# Fitting an antibody to a DUF3791 protein

How can an antibody grip a surface where acidic side chains lie among hydrophobic ones? Carboxylates need water or a polar partner, while their greasy neighbours favor burial. This is the problem posed by a largely helical site on a DUF3791 domain-containing protein from Prevotellaceae.

Target sequence: MDLTHNIIEYVNCCVGAFANRFKLTLAQSYAYLRRFKGIDFLIDCYAAEHTLSIEDVVEDIMLLCQKNGGRVGC

Starting antibody Fv: VH: EVQLVQSGAEVKKPGESLKISCKGSGYTSDSYSIGWVRQMPGKGLEWMGIIAVSADITRYSPSFQGQVTISADKSITTAYLQWSSLKASDTAMYYCARSGELDLFAYWGQGTLVTVSS VL: DIVMTQTPLSSPVTLGQPASISCRSSQSLLNFVGGNGLSWLQQRPGQPPRLLIYDATTRLSGVPDRFSGSGAGTDFTLKISRVEAEDVGVYYCMQTFQFPFTFGGGTKVEIK

In silico complex, binder last:
Amino acid sequence: MDLTHNIIEYVNCCVGAFANRFKLTLAQSYAYLRRFKGIDFLIDCYAAEHTLSIEDVVEDIMLLCQKNGGRVGC
Amino acid sequence: EVQLVQSGAEVKKPGESLKISCKGSGYTSDSYSIGWVRQMPGKGLEWMGIIAVSADITRYSPSFQGQVTISADKSITTAYLQWSSLKASDTAMYYCARSGELDLFAYWGQGTLVTVSS
Amino acid sequence: DIVMTQTPLSSPVTLGQPASISCRSSQSLLNFVGGNGLSWLQQRPGQPPRLLIYDATTRLSGVPDRFSGSGAGTDFTLKISRVEAEDVGVYYCMQTFQFPFTFGGGTKVEIK
């Protein structure tokens, strides 16, 4: 399977991990991460992010979204 | 082809400031990360930190947190490593490296030798 | 911080013979996607580092197939099947699983 499929599965897993960490539904997590550029970040920075532990990834997307106006994790 | 060209060698005195650069060419996207690596004379490699350029998110090694500033100007495809006050112990070779599509340090600059002495 | 331990420190080899370099991490490098956050770098004398292997086993495009990476979790190996004169230099493993990223101490490969 090509790179695009792997990135899509990765993003889905990260959306789930973010939801679990911050006690959101999957729909809430997806909408939040899409709105505050978290999804874009995971796609754009896949090379660096996919190697990391899930804890470090969730921290990165939390910080990225906060820079774009998100309040989750504040 | 992706190339990283670093600024030239520097000879400085303790207490002086310095900003060295890593200019990229051969790409138009800002969807990459730039890492900085120190190599002290005769020693191994040390990761200093990394910037995800499009997101402007920076992570530092604890050994370098507060000692240097990593930044980027994506309008000119350039990353920077900066000291506000150099020490003799900052004498080293400094490399920048850029992520590829699936790997983290696919492309390397030629290095910038920084010499700090009285 | 994850400590990366490389052995041997020096690997003198006869031209055309194999070399094997070991890297052990203080913690598992197995990541969320089922890969390992480990890379192998080569630094020839007087040159910048060069990426050879990422995700423990994946050779970067343009790297000769005499270089191979293996291992998972905490134990990793770089092999050079037939050492050539251009392979002289210092080899580093680097973990990219957990901040801060850390390097092994390096292994010098030289022709005896």

Every structure and every effect on binding here comes from computation, with no measurement behind it. Antibody residues are labelled VH or VL and numbered sequentially along each chain. Each variant is compared with its parent, the best design up to that point.

## VH S99L and VL F32V

What happens when VH S99L enlarges a CDR-H3 residue while VL F32V shrinks one in CDR-L1?

Prediction: Computed binding goes down sharply, and the parent stays. VL F32 rests against target C13 and I54, whereas VH S99 only grazes target A47. The variant cannot be placed reliably on the target, so its contacts are unknown. Losing the aromatic ring is a plausible cause, but so is crowding by the new leucine.

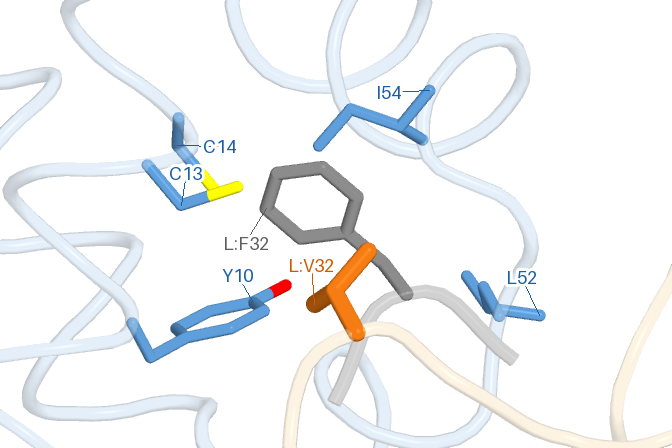
The VL F32V swap is shown with the old side chain in gray, the new one in orange, and target Y10, C13, C14, L52 and I54 in blue. The close-ups each come from a single predicted structure, whose polar contacts are dashed; a bond that most other predictions lack is treated as absent in the text.

## VL F99R

How does CDR-L3 fare when VL F99R trades an aromatic ring for a positive charge?

Prediction: The variant is predicted to bind far more tightly and becomes the parent. Phenylalanine lies against target L52 and D56, with its backbone hydrogen-bonded to D56. Arginine gives up L52, keeps the D56 contacts and adds a salt bridge to target D60. A long, positive side chain appears to suit this acidic stretch much better than a ring does.

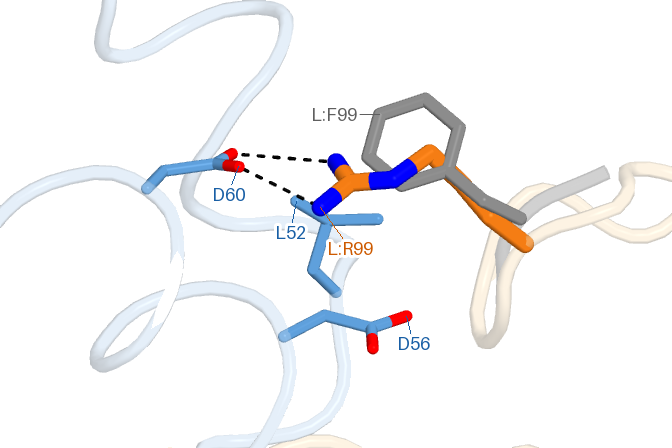
VL F99R is seen beside target L52, D56 and D60.

## VH R59L and VL F32Y

What follows if VH R59L removes a charge from CDR-H2 and VL F32Y adds a hydroxyl to CDR-L1?

Prediction: Predicted affinity falls steeply, so neither swap is kept. VH R59 forms a salt bridge with target D60, while leucine merely brushes D60 and L63. Tyrosine at VL 32 preserves the packing against target C13 and I54. The lost charge pair is the likelier explanation, although the hydroxyl may carry its own cost.

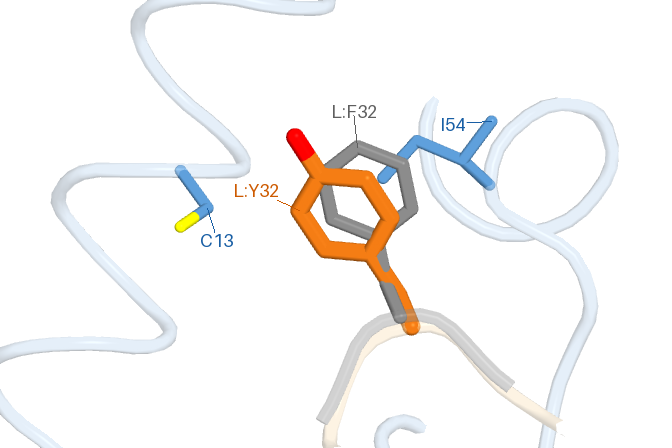
VL F32Y appears with target C13 and I54.

## VH D56W and VL N31Q

How does the interface respond to a bulky ring in CDR-H2, VH D56W, together with a longer amide in CDR-L1, VL N31Q?

Prediction: The pair brings a large predicted loss and is set aside. Tryptophan keeps the backbone hydrogen bond to target K67 but cannot replace aspartate's salt bridge with it. Glutamine still touches target T51, without asparagine's hydrogen bond to that residue's backbone. Either loss could matter, and new packing on target F41 and L52 elsewhere evidently fails to compensate.

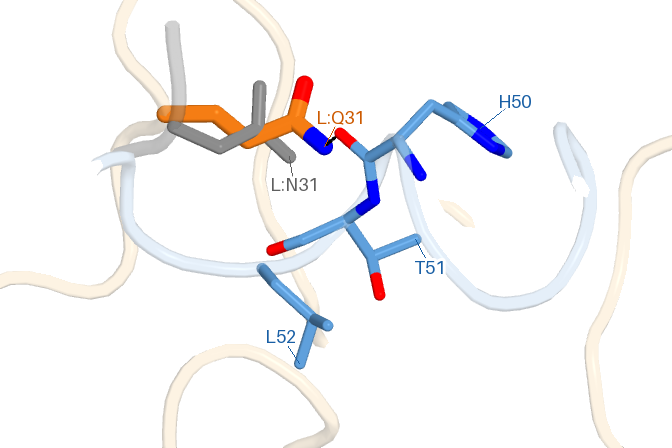
VL N31Q is drawn alongside target H50, T51 and L52.

## VH L104Q

What does VH L104Q do by making a hydrophobic CDR-H3 residue polar?

Prediction: Predicted binding is weaker, and leucine stays. Both side chains sit against target A48, and glutamine adds hydrogen bonds to the A48 backbone and to target T51. Elsewhere, VH R59 gains a salt bridge to target E59, while VH E101 loses its packing on target L3. An amide must shed water to enter an interface, and here its new bonds may not repay that cost.

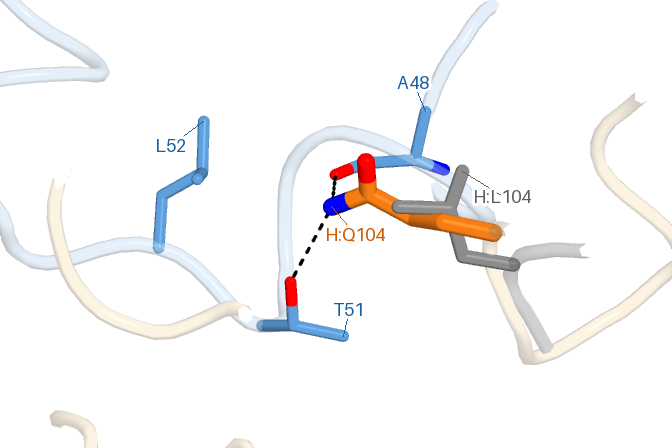
Target A48, T51 and L52 accompany VH L104Q in this close-up.

## VH G100M and VH D103P

What if CDR-H3 exchanges a glycine for methionine and an aspartate for proline, through VH G100M and VH D103P?

Prediction: This variant is predicted to bind much more weakly, leaving the parent in place. Both original residues only skim target A47. Methionine reaches target A48, while proline makes no lasting contact. Meanwhile VH S31, E101 and L102 lose their packing on target D44, L3 and Y46, respectively. Both swaps restrict the backbone, so a change in loop shape could explain these scattered losses.

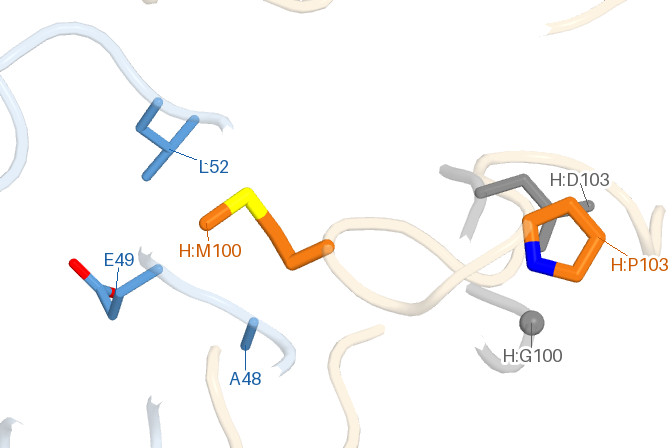
VH G100M and VH D103P are shown near target A48, E49 and L52, with the parent overlaid on the variant's pose.

## VH E101Q and VL N31Q

What comes of placing glutamine in both CDR-H3 and CDR-L1, with VH E101Q and VL N31Q?

Prediction: Computed binding drops a long way, and both swaps are discarded. VH 101 touches target L3 before and after. This time VL Q31 keeps the hydrogen bond to the target T51 backbone and adds one to that of H50, so the contacts do not explain the result. VL N31Q is common to two large predicted losses, but neither isolates it.

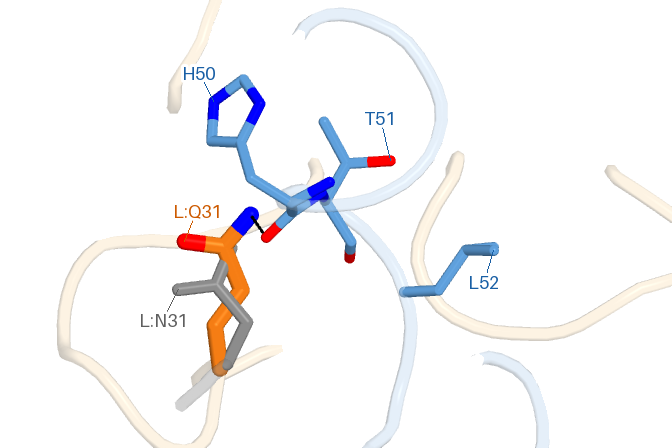
This view shows VL N31Q with target H50, T51 and L52.

## VH L102I and VL N31L

How does the design fare when VH L102I moves a branch point in CDR-H3 and VL N31L makes a CDR-L1 residue nonpolar?

Prediction: Predicted affinity falls, so the parent is retained. Isoleucine keeps the contact with target Y46 and also reaches L3. Leucine at VL 31 leans on target H50 and T51, but its side chain cannot hydrogen-bond to the backbone as asparagine's does. That may contribute, though the effects of the swaps cannot be separated.

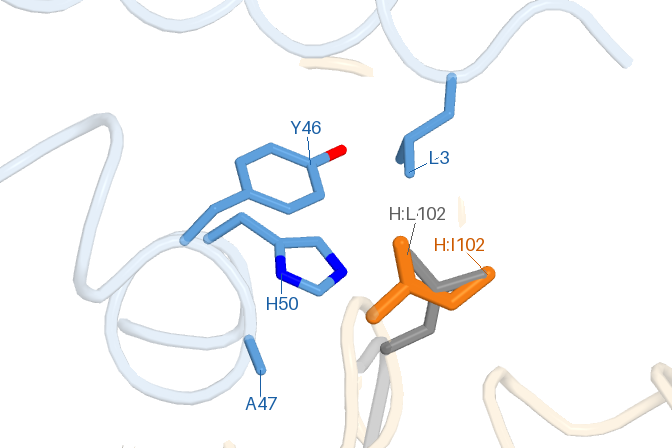
VH L102I is pictured among target L3, Y46, A47 and H50.

## VL G35Y

What happens when VL G35Y puts a large side chain where CDR-L1 has none?

Prediction: Predicted binding is stronger, and the swap joins VL F99R in the parent. Glycine has no persistent contact, whereas tyrosine settles against target H50 and T51. Nearby, VL N31 shifts its packing and hydrogen bond from target T51 to L52, and VL F97 loses its contact with L52. The ring probably helps by covering surface that glycine cannot reach.

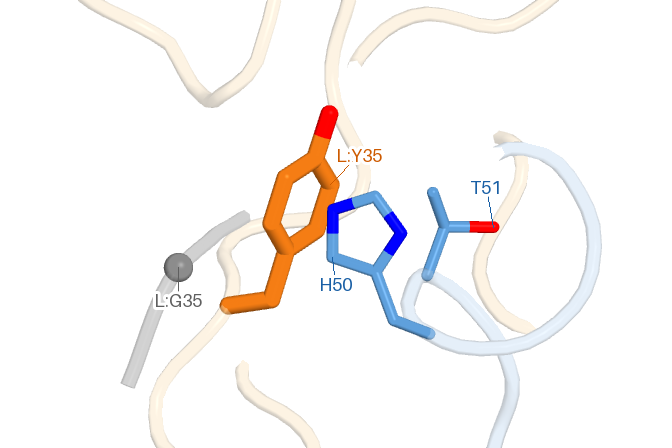
VL G35Y is displayed with target H50 and T51.

## VL Q98I

What is the effect of VL Q98I, which replaces a CDR-L3 amide with a branched hydrocarbon?

Prediction: Computed binding is about the same, and glutamine remains. It makes only glancing contact with target D56, as isoleucine does with S53 and D56. Neither side chain seems engaged enough to matter much.

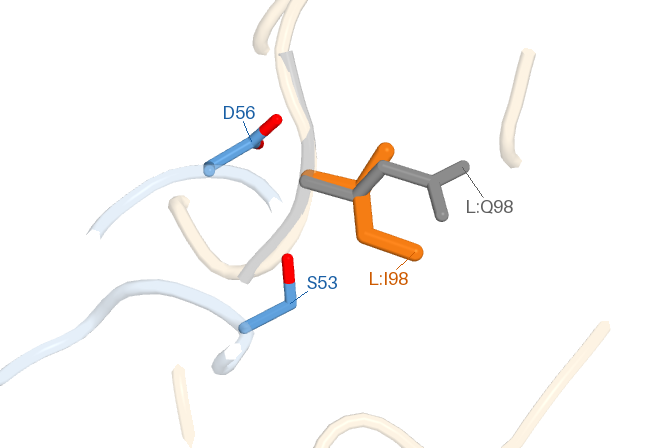
VL Q98I is shown near target S53 and D56.

## VH S31D

How does a negative charge in CDR-H1, introduced by VH S31D, affect the design?

Prediction: Predicted affinity hardly moves, so the swap is not adopted. Serine and aspartate both rest against target D44. Like charges might be expected to repel, but water may screen them here.

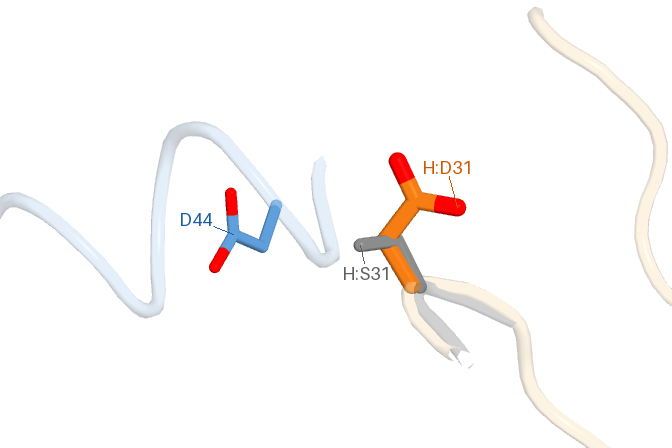
VH S31D appears next to target D44.

## VH E101Y

What does VH E101Y bring by exchanging a CDR-H3 acid for an aromatic ring?

Prediction: There is no clear predicted gain or loss, and the parent stands. In this parent, glutamate lightly touches target Y46 and A47, while tyrosine lies against target L3 and I7. More packing does not necessarily mean stronger predicted binding.

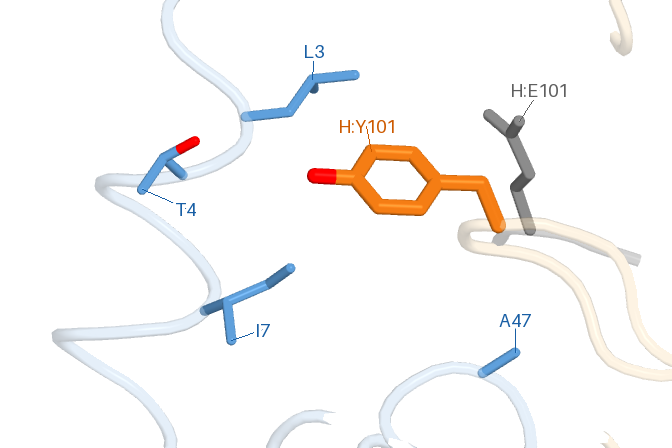
VH E101Y is drawn with target L3, T4, I7 and A47.

## VH S31K and VH L102T

What results from a positive charge in CDR-H1, VH S31K, combined with a smaller, more polar CDR-H3 residue, VH L102T?

Prediction: Computed binding goes up, and both swaps are carried forward. Lysine keeps serine's contact with target D44 and adds a salt bridge to it. Threonine, like leucine, sits against target L3 and Y46. Elsewhere, VL Y35 gains a hydrogen bond to target Y46 and VL N31 regains target T51, while VL F32 loses packing on target Y10 and C14. The salt bridge is an appealing explanation, but neither swap is tested alone.

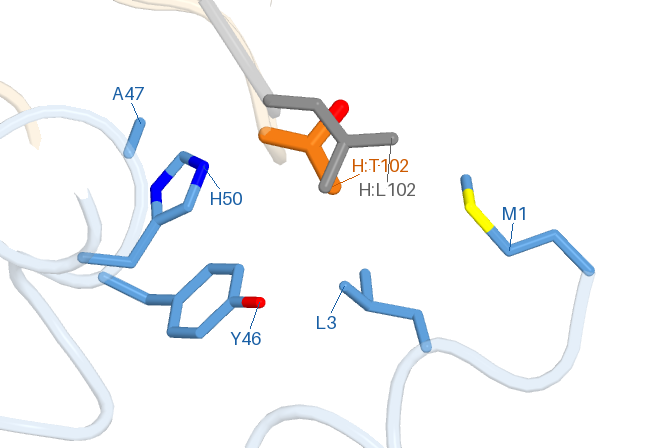
VH L102T is seen with target M1, L3, Y46, A47 and H50.

## VL F97D and VL R99Q

What if CDR-L3 becomes more negative, through VL F97D and VL R99Q?

Prediction: Predicted binding is far weaker, and the parent is unchanged. The backbone hydrogen bonds to target S53 and D56 survive. However, aspartate loses the ring's packing on S53, and glutamine loses arginine's packing on D56 and its salt bridge to target D60. This fits the earlier sign that VL 99 benefits from a positive charge, though the added acid may also hurt.

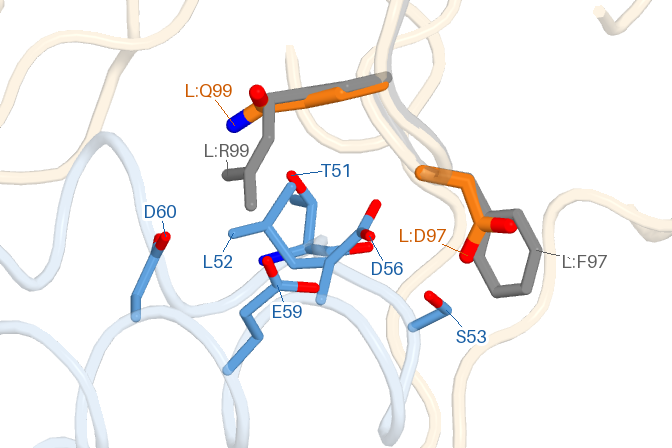
VL F97D and VL R99Q are shown with target residues including S53, D56, E59 and D60.

## VH A52L

How does CDR-H2 respond to the larger hydrophobic side chain of VH A52L?

Prediction: The variant is predicted to bind about as tightly as the parent, which is kept. Alanine just grazes target C45, while leucine meets target F41. VH I57 gains packing on target F41 and L63, but VH A55 loses its backbone hydrogen bond to target K67. These changes may cancel out.

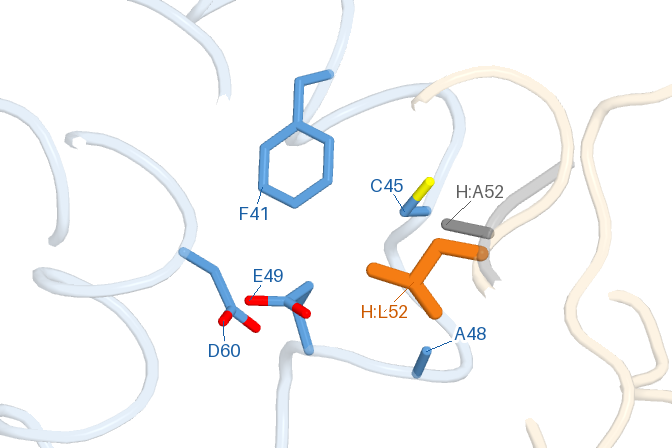
VH A52L is pictured with target F41, C45, A48, E49 and D60.

## The design with VH S31K, VH L102T, VL G35Y and VL F99R

The best design of the series carries these four swaps. Its interface is modelled with confidence, and its predicted binding is far stronger than that of the start.

Final sequence: VH: EVQLVQSGAEVKKPGESLKISCKGSGYTSDKYSIGWVRQMPGKGLEWMGIIAVSADITRYSPSFQGQVTISADKSITTAYLQWSSLKASDTAMYYCARSGETDLFAYWGQGTLVTVSS VL: DIVMTQTPLSSPVTLGQPASISCRSSQSLLNFVGYNGLSWLQQRPGQPPRLLIYDATTRLSGVPDRFSGSGAGTDFTLKISRVEAEDVGVYYCMQTFQRPFTFGGGTKVEIK

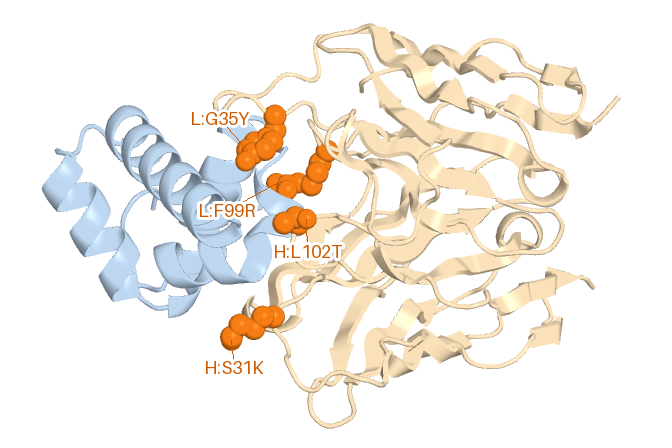
The whole final complex is shown with the target in pale blue, the antibody in pale orange and the side chains that differ from the start as orange spheres.

## What this target wants from a binder

The predictions favor complementary charges: arginine at VL 99 for target D60, arginine at VH 59 for target E59 and D60, lysine at VH 31 for target D44, and aspartate at VH 56 for target K67. The case for VL R99 is firmest, because the others rest on paired swaps.

They also favor aromatic rings at VL 35, over target H50 and T51, and, less certainly, phenylalanine at VL 32 and VL 97, against target I54 and S53. Leucine suits VH 104 beside target A48. The target segment from H50 to S53 takes hydrogen bonds from VL N31, D55, T96 and the F97 backbone, and every variant that replaces VL N31 fares worse, though always with a second swap.

VL 98, VH 52 and VH 101 each tolerate the single swap tried there without a clear benefit. The predictions argue against removing the salt bridges, putting glutamine at VH 104, or replacing VH G100 and D103 together with methionine and proline.